# Mutating a nanobody against ribosomal protein bS6

A lone tryptophan stands out among the strand residues of this binding site, which also offers aliphatic and charged side chains and an adjoining loop. The target is small ribosomal subunit protein bS6 from Clostridioides difficile.

Target sequence: MRNYELVYVVKPNSDEEVREAILNKVKEVVATDGEIVKVDTWGTKKLAYPIAKFTEGFYVLVNFKSAVDVPKEIDRNLKINENVIRHMIVVA

Starting nanobody: QLQLVESGGGLVQAGGSLRLSCTASGFGFVMGWFRQGPGKEREFVASIRWFSGSTNYADSVKGRFTISRDNAKNTLYLQMNSLKSEDTAVYYCAAGDNSARDLLRVPEGYLYWGKGTRVTVSS

Modelled complex:
Amino acid sequence: MRNYELVYVVKPNSDEEVREAILNKVKEVVATDGEIVKVDTWGTKKLAYPIAKFTEGFYVLVNFKSAVDVPKEIDRNLKINENVIRHMIVVA
Amino acid sequence: QLQLVESGGGLVQAGGSLRLSCTASGFGFVMGWFRQGPGKEREFVASIRWFSGSTNYADSVKGRFTISRDNAKNTLYLQMNSLKSEDTAVYYCAAGDNSARDLLRVPEGYLYWGKGTRVTVSS
């Protein structure tokens, strides 16, 4: 088990249902072989640089610990979500 | 485009203290301080993963320098205590979009740089 830090960025015009679904999917994947340590919703913040012509994004931090394959599955799920404009998973 | 503006540099006696500030028009996943002394290459000083607050320090500054941030003001700080003449340098604020461990301590991990603020430590 290792500690990970996920930050993901959702389109700023996303509704609450979209944001909730993304977070629930992350929690679901973590639960397969790990546990959530903390979820911190930062809300809409300006980007350091534009992403897909967006100048803002809705930021969520998820600290979790899990087996090493869990981050790979999260990465796969977030890459295909059209509402996630950026994500980063690193060893904490 | 992200703009980084350092301030707080100046002349200080050895053993003294100084606080550097870096104001940003936005933020990256990682923020850091680097410095370049006379005739030297730019070297890592400290970094912070913006969202989690986790920090890293060069061995030469551990216990003397503290990196911190104020999220509401998009401001990065470097508190420098017990200053030595070897701390004399131009200090640069930097921002990166990849907070992987192996990129935290190298200039290649950072995309945006301030113009720097000069710190001179006199004996």

All structures and binding effects here are computed, not measured in a laboratory. Numbering is sequential along each chain, with no antibody scheme. Each step mutates the reference, meaning the best design so far.

## A100R

Binder A100 only grazes target V90. What does a long, charged arginine do here?

It is predicted to diminish binding greatly, and no reliable pose emerges. Arginine may be too bulky or too polar beside this valine.

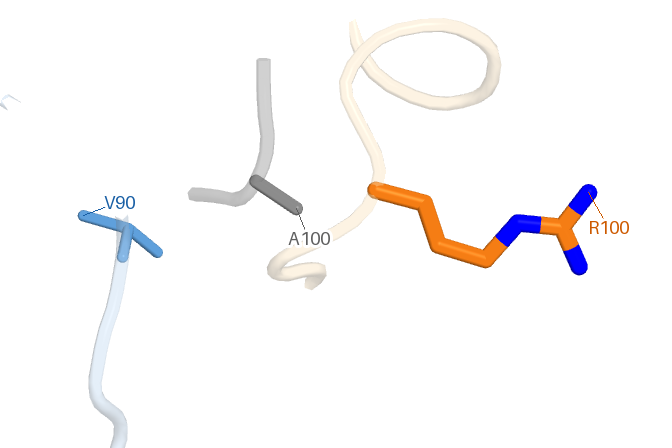
A100R near target V90, with the old side chain gray, the new one orange and target residues blue. Dashes in these pictures mark polar contacts in a single prediction; only those that persist from model to model count as bonds in the text.

## F27Y+A100R

Binder F27 rests on target K45, while A100 skims target V90. How does the arginine fare alongside a tyrosine at 27?

The pair comes out far behind in the prediction, without a dependable pose. A100R alone does the same, so this says little about the tyrosine.

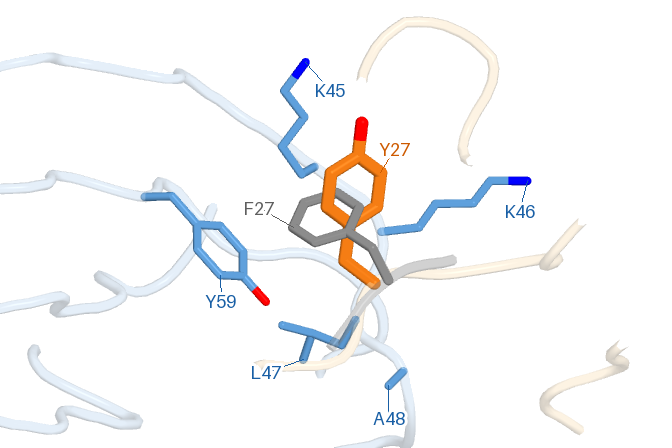
F27Y with target K45, K46, A48 and Y59.

## F51H+S52R

Binder F51 nestles against target V7, W42, Y59 and L61, and S52 hydrogen-bonds to target E5. Do histidine and arginine suit these partners?

Predicted affinity decreases sharply, and the binder's placement is uncertain. Arginine could in principle pair with E5, but its bulk, or histidine's polarity on a hydrophobic patch, may cost more.

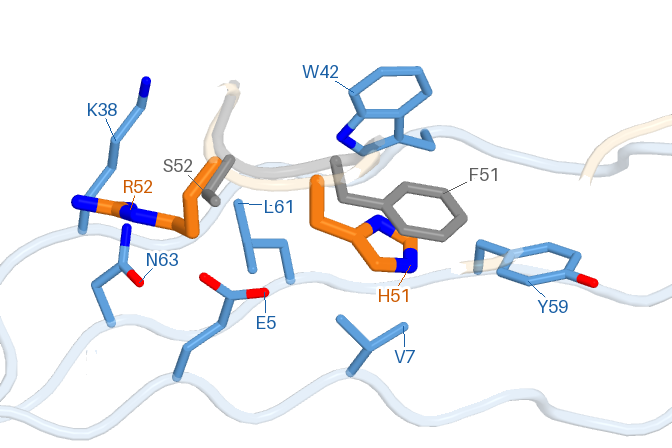
F51H+S52R laid onto the reference pose, near target E5, V7, W42, Y59 and L61.

## F51V+S52D

What if the same hydrophobic patch and target E5 meet valine and aspartate instead?

This is a much poorer predicted binder, with no trustworthy pose. Valine probably covers too little of the patch, and aspartate may repel E5. Either could be responsible.

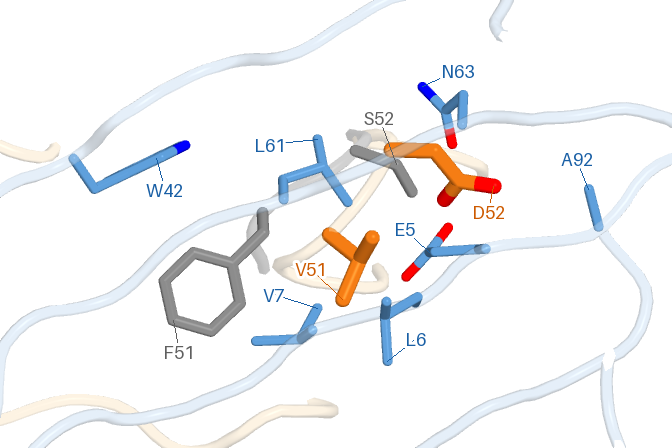
F51V+S52D laid onto the reference pose, near target E5, V7, W42 and L61.

## G28L+S99M

Binder G28 hardly reaches target A48, and S99 just brushes target M88 and V90. What follows when both become larger and hydrophobic?

The pair is predicted to boost binding and becomes the reference. L28 lies against target A48 and Y49, while M99 reaches target E5, V7, M88 and V90. Binder F27 also gains a backbone hydrogen bond with target K46, and binder R49 a salt bridge with E5. Burying more nonpolar surface is the likely benefit, though neither mutation can take sole credit.

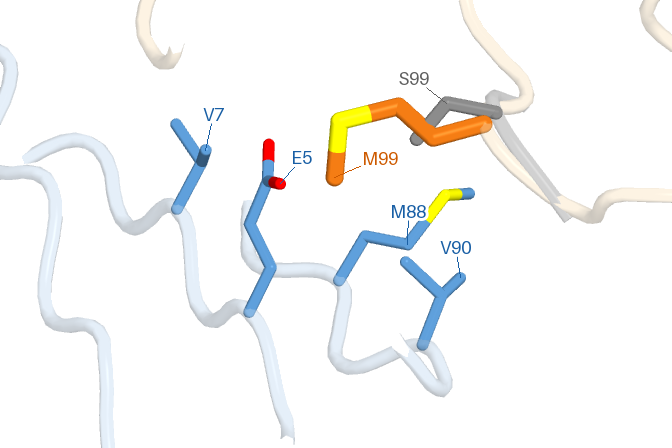
S99M with target E5, V7, M88 and V90.

## F27Y+F29L

Binder F27 leans on target K45 and pairs its backbone with K46 and A48. Binder F29 covers target V7, V9, Y59, R86 and M88. How do tyrosine and leucine compare?

They come out ahead in the prediction, and both are carried forward. Y27 keeps the same contacts, while L29 touches only V7 and M88. The contacts do not explain the gain, although leucine might fit with less strain.

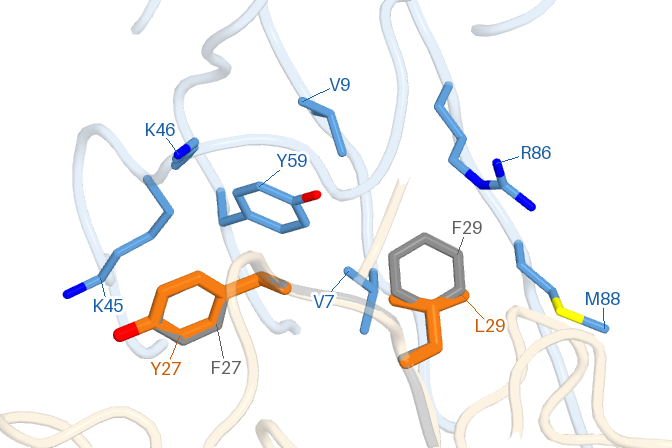
F27Y+F29L with target V7, K45, K46, Y59 and M88.

## L29Q+M99Y

Binder L29 and M99 share target V7 and M88, with M99 also meeting E5 and V90. Can glutamine and tyrosine take their places?

The change is predicted to be very harmful, leaving no clear pose. A polar amide on hydrophobic surface, a rigid ring replacing a flexible chain, or both may be the cause.

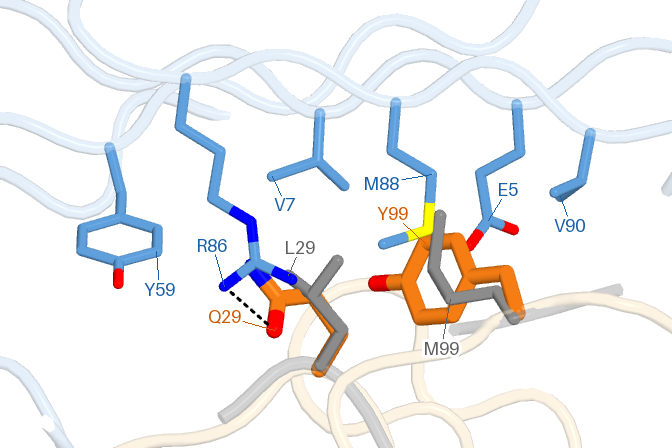
L29Q+M99Y with target E5, V7, M88 and V90.

## M99L

Binder M99 spans target E5, V7, M88 and V90. What does leucine, similar in size but branched, do to binding?

Predicted affinity decreases steeply. L99 retains M88 and V90 but misses E5 and V7. Packing also disappears between binder S52 and target L61, and between binder R101 and target V91. Methionine's longer, flexible reach seems to matter beyond its hydrophobicity.

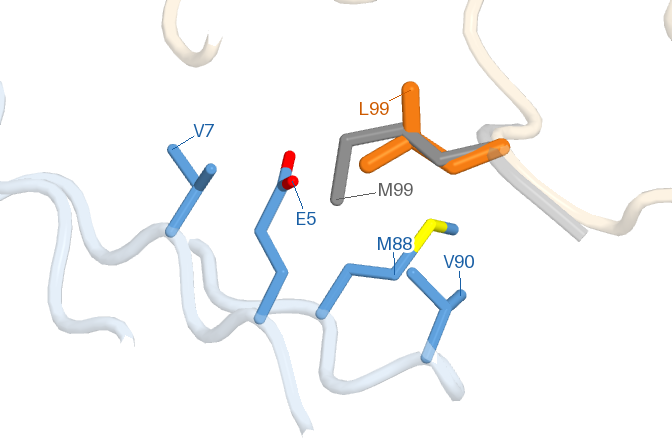
M99L with target E5, V7, M88 and V90.

## Y27E

Binder Y27 lies along target K45, its backbone bonded to K46 and A48. Does a negative charge beside the lysine make a difference?

The mutation is predicted to be harmless but brings no clear gain, so Y27 stays. E27 keeps the packing and backbone bonds without adding a salt bridge, suggesting that this position works largely through its backbone.

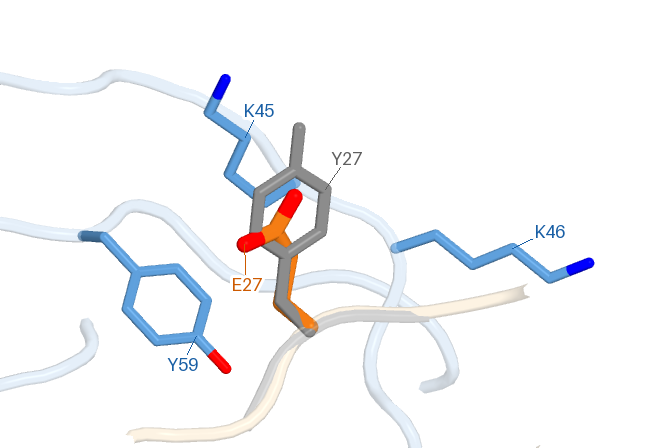
Y27E with target K45, K46 and Y59.

## L29W+F51L

Binder L29 touches target V7 and M88, and F51 touches target V7, W42, Y59 and L61. What happens when the first grows and the second shrinks?

The result is a far poorer predicted binder. W29 leaves V7 and contacts target Y59, R86, H87 and M88, while L51 keeps its predecessor's partners. Binder M99 and R101 stop packing against target E5 and V91, respectively. Tryptophan may crowd the interface, but thinner coverage by leucine could also contribute.

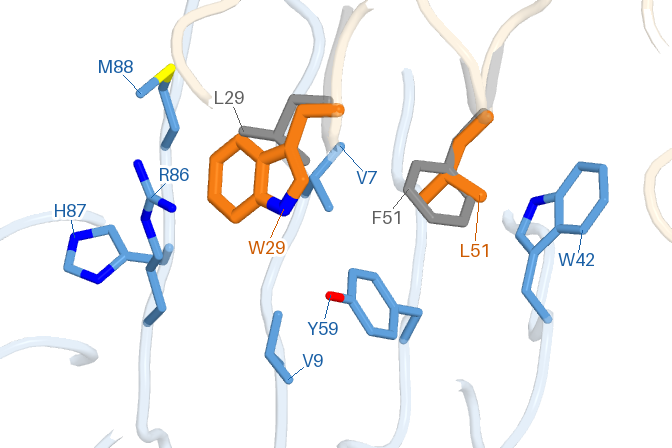
L29W+F51L with target V7, W42, Y59, R86, H87 and M88.

## R49Y

Binder R49 forms a salt bridge with target E5, hydrogen-bonds to the backbone of V91 and touches A92. How does tyrosine perform there?

It falls far behind in the prediction, with no settled pose. Tyrosine cannot form the salt bridge, so arginine's charge and reach are probably important.

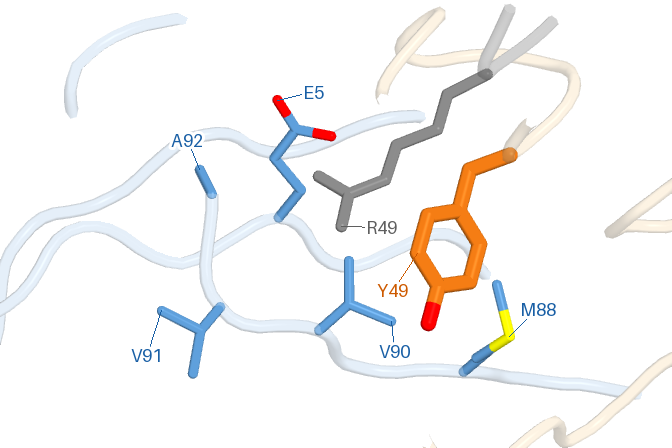
Binder R49Y with target E5, V91 and A92.

## N98M+M99W

Binder N98 sits against target M88, and M99 against target E5, V7, M88 and V90. What comes of more hydrophobic bulk here?

The pair is predicted to diminish binding severely, and the complex cannot be modelled reliably. Tryptophan may overfill the space methionine occupies, while the effect of N98M remains unresolved.

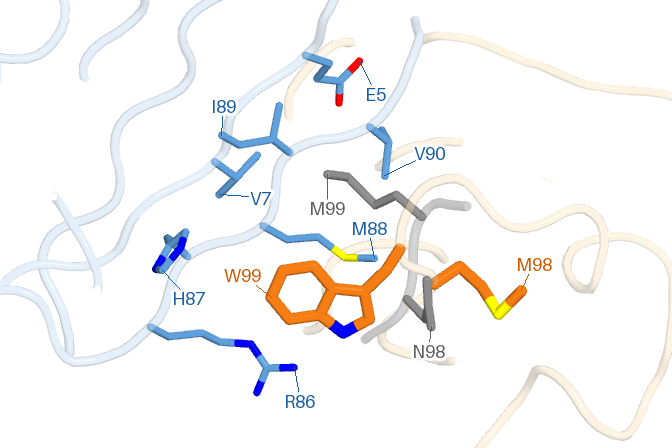
N98M+M99W laid onto the reference pose, near target E5, V7, M88 and V90.

## R49Y+D97E

Binder R49 pairs with target E5. Binder D97 bridges to target R86 and hydrogen-bonds to target Y49. What if tyrosine replaces the arginine while the acid lengthens?

Predicted affinity decreases greatly, and no convincing pose appears. R49Y alone is enough for such a loss, so glutamate cannot be judged separately.

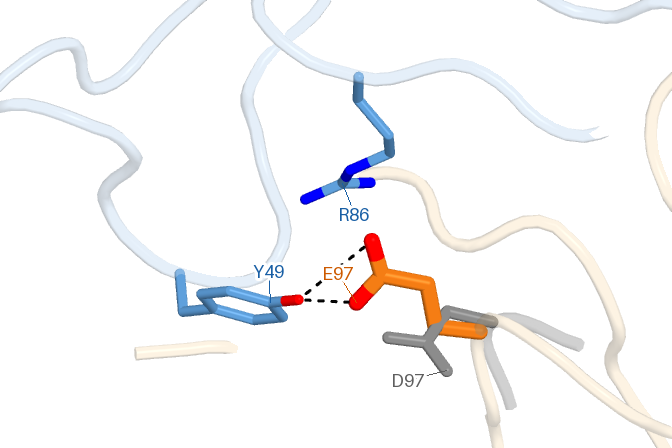
D97E with target Y49 and R86.

## W50F

Binder W50 makes only glancing contact with target W42. Does a smaller ring matter?

The mutation is predicted to be helpful and joins the reference. F50 has no persistent target contact, but binder N71 gains a hydrogen bond to target K45. The benefit is presumably indirect, perhaps letting neighboring loops settle differently.

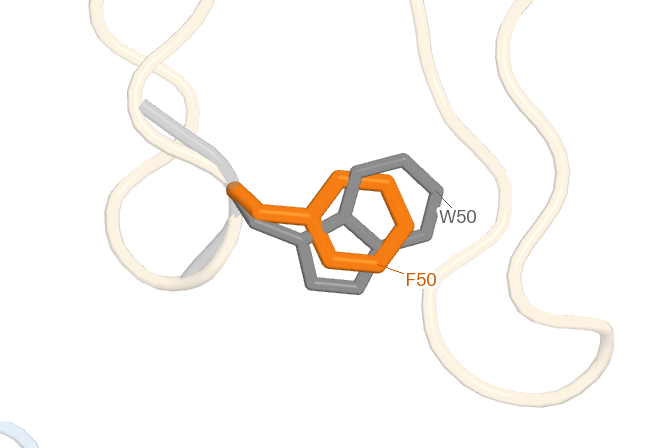
W50F, with no target residue close enough to be drawn.

## Y27D+S54G

Binder Y27 contacts target K45 and the backbone of K46 and A48, while S54 scarcely meets target E5. How do aspartate and glycine fare?

They come out far behind in the prediction. D27 forms a salt bridge with K45, but the backbone bonds vanish and the pose shifts. Binder L29 trades target M88 for W42, and F51 picks up target E5 and K38. Binder L2 leaves target A48, and binder R49 loses its bridge to E5. The short acid may pull the loop out of register, or glycine may loosen its own loop.

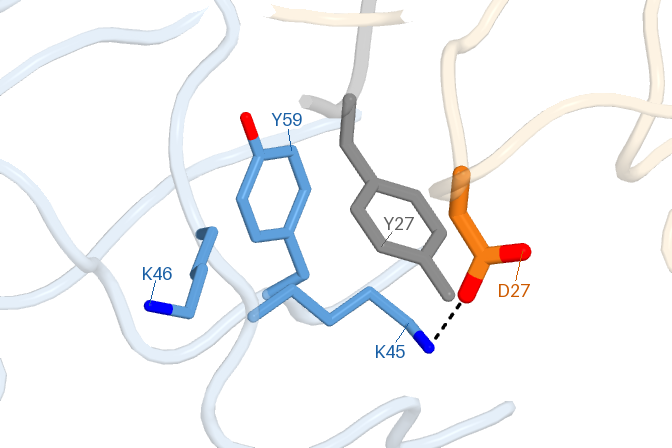
Y27D with target K45, K46 and Y59.

## L29F+F51Y

Binder L29 meets target V7 and M88, and F51 now rests on target W42 and Y59. What results from restoring phenylalanine at 29 and adding a hydroxyl at 51?

Together they are predicted to be strongly harmful, and the pose is unresolved. Earlier references accommodate F29, which casts suspicion on the hydroxyl, although this step does not isolate it.

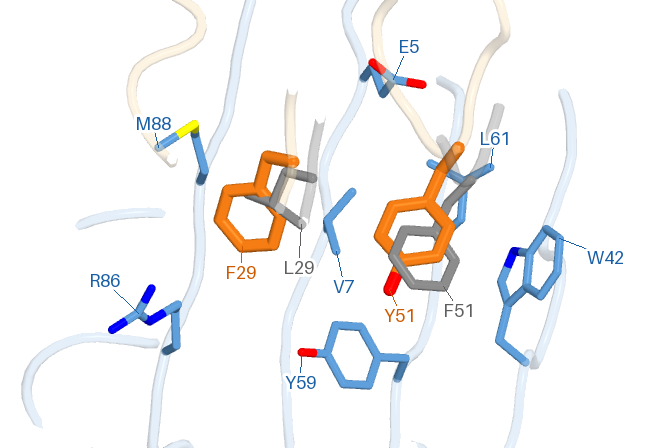
L29F+F51Y with target V7, W42, Y59 and M88.

## D97K

Binder D97 hydrogen-bonds to target Y49 and forms a salt bridge with target R86. What does reversing its charge do?

It gives a much poorer predicted binder. K97 lies against both residues and makes a backbone hydrogen bond to R86, but the salt bridge and the bond to Y49 are gone, as is binder N71's bond to target K45. Placing a positive charge beside R86 probably explains much of the loss.

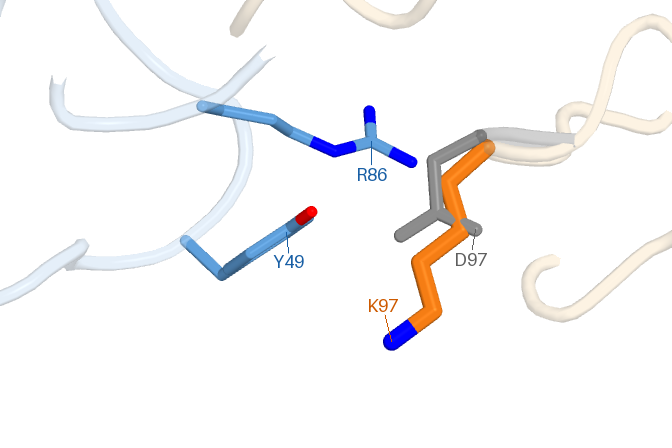
D97K with target Y49 and R86.

## F27Y+G28L+F29L+W50F+S99M

The best design carries these mutations. It is a far better predicted binder than the start, with a confidently modelled interface.

Final nanobody: QLQLVESGGGLVQAGGSLRLSCTASGYLLVMGWFRQGPGKEREFVASIRFFSGSTNYADSVKGRFTISRDNAKNTLYLQMNSLKSEDTAVYYCAAGDNMARDLLRVPEGYLYWGKGTRVTVSS

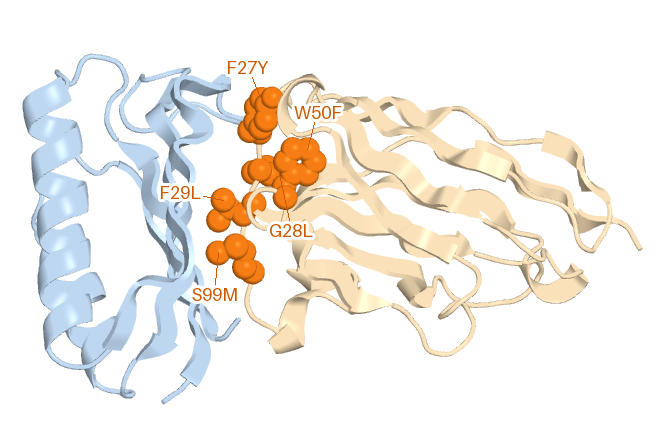
The final complex, with the target pale blue, the binder pale orange and side chains that differ from the start as orange spheres.

What does this target want from a binder? The predictions favor well-fitted hydrophobic side chains across its strands: binder F51 on target W42 and Y59, binder L29 on target V7 and M88, and a flexible M99 reaching from target E5 to V90. Binder L28 extends this coverage to target A48 and Y49.

Around that core, they favor complementary charges, with binder R49 facing target E5 and binder D97 facing target R86. Binder position 27 accepts varied side chains as long as its backbone pairs with target K46 and A48, and position 50 does better with phenylalanine than tryptophan.

Single mutations argue against arginine at binder position 100, leucine at 99, tyrosine at 49 and lysine at 97. Less certainly, because the mutations come in pairs, the predictions also disfavor aromatic rings at 99, glutamine or tryptophan at 29, smaller or more polar residues at 51, charges at 52, and Y27D+S54G.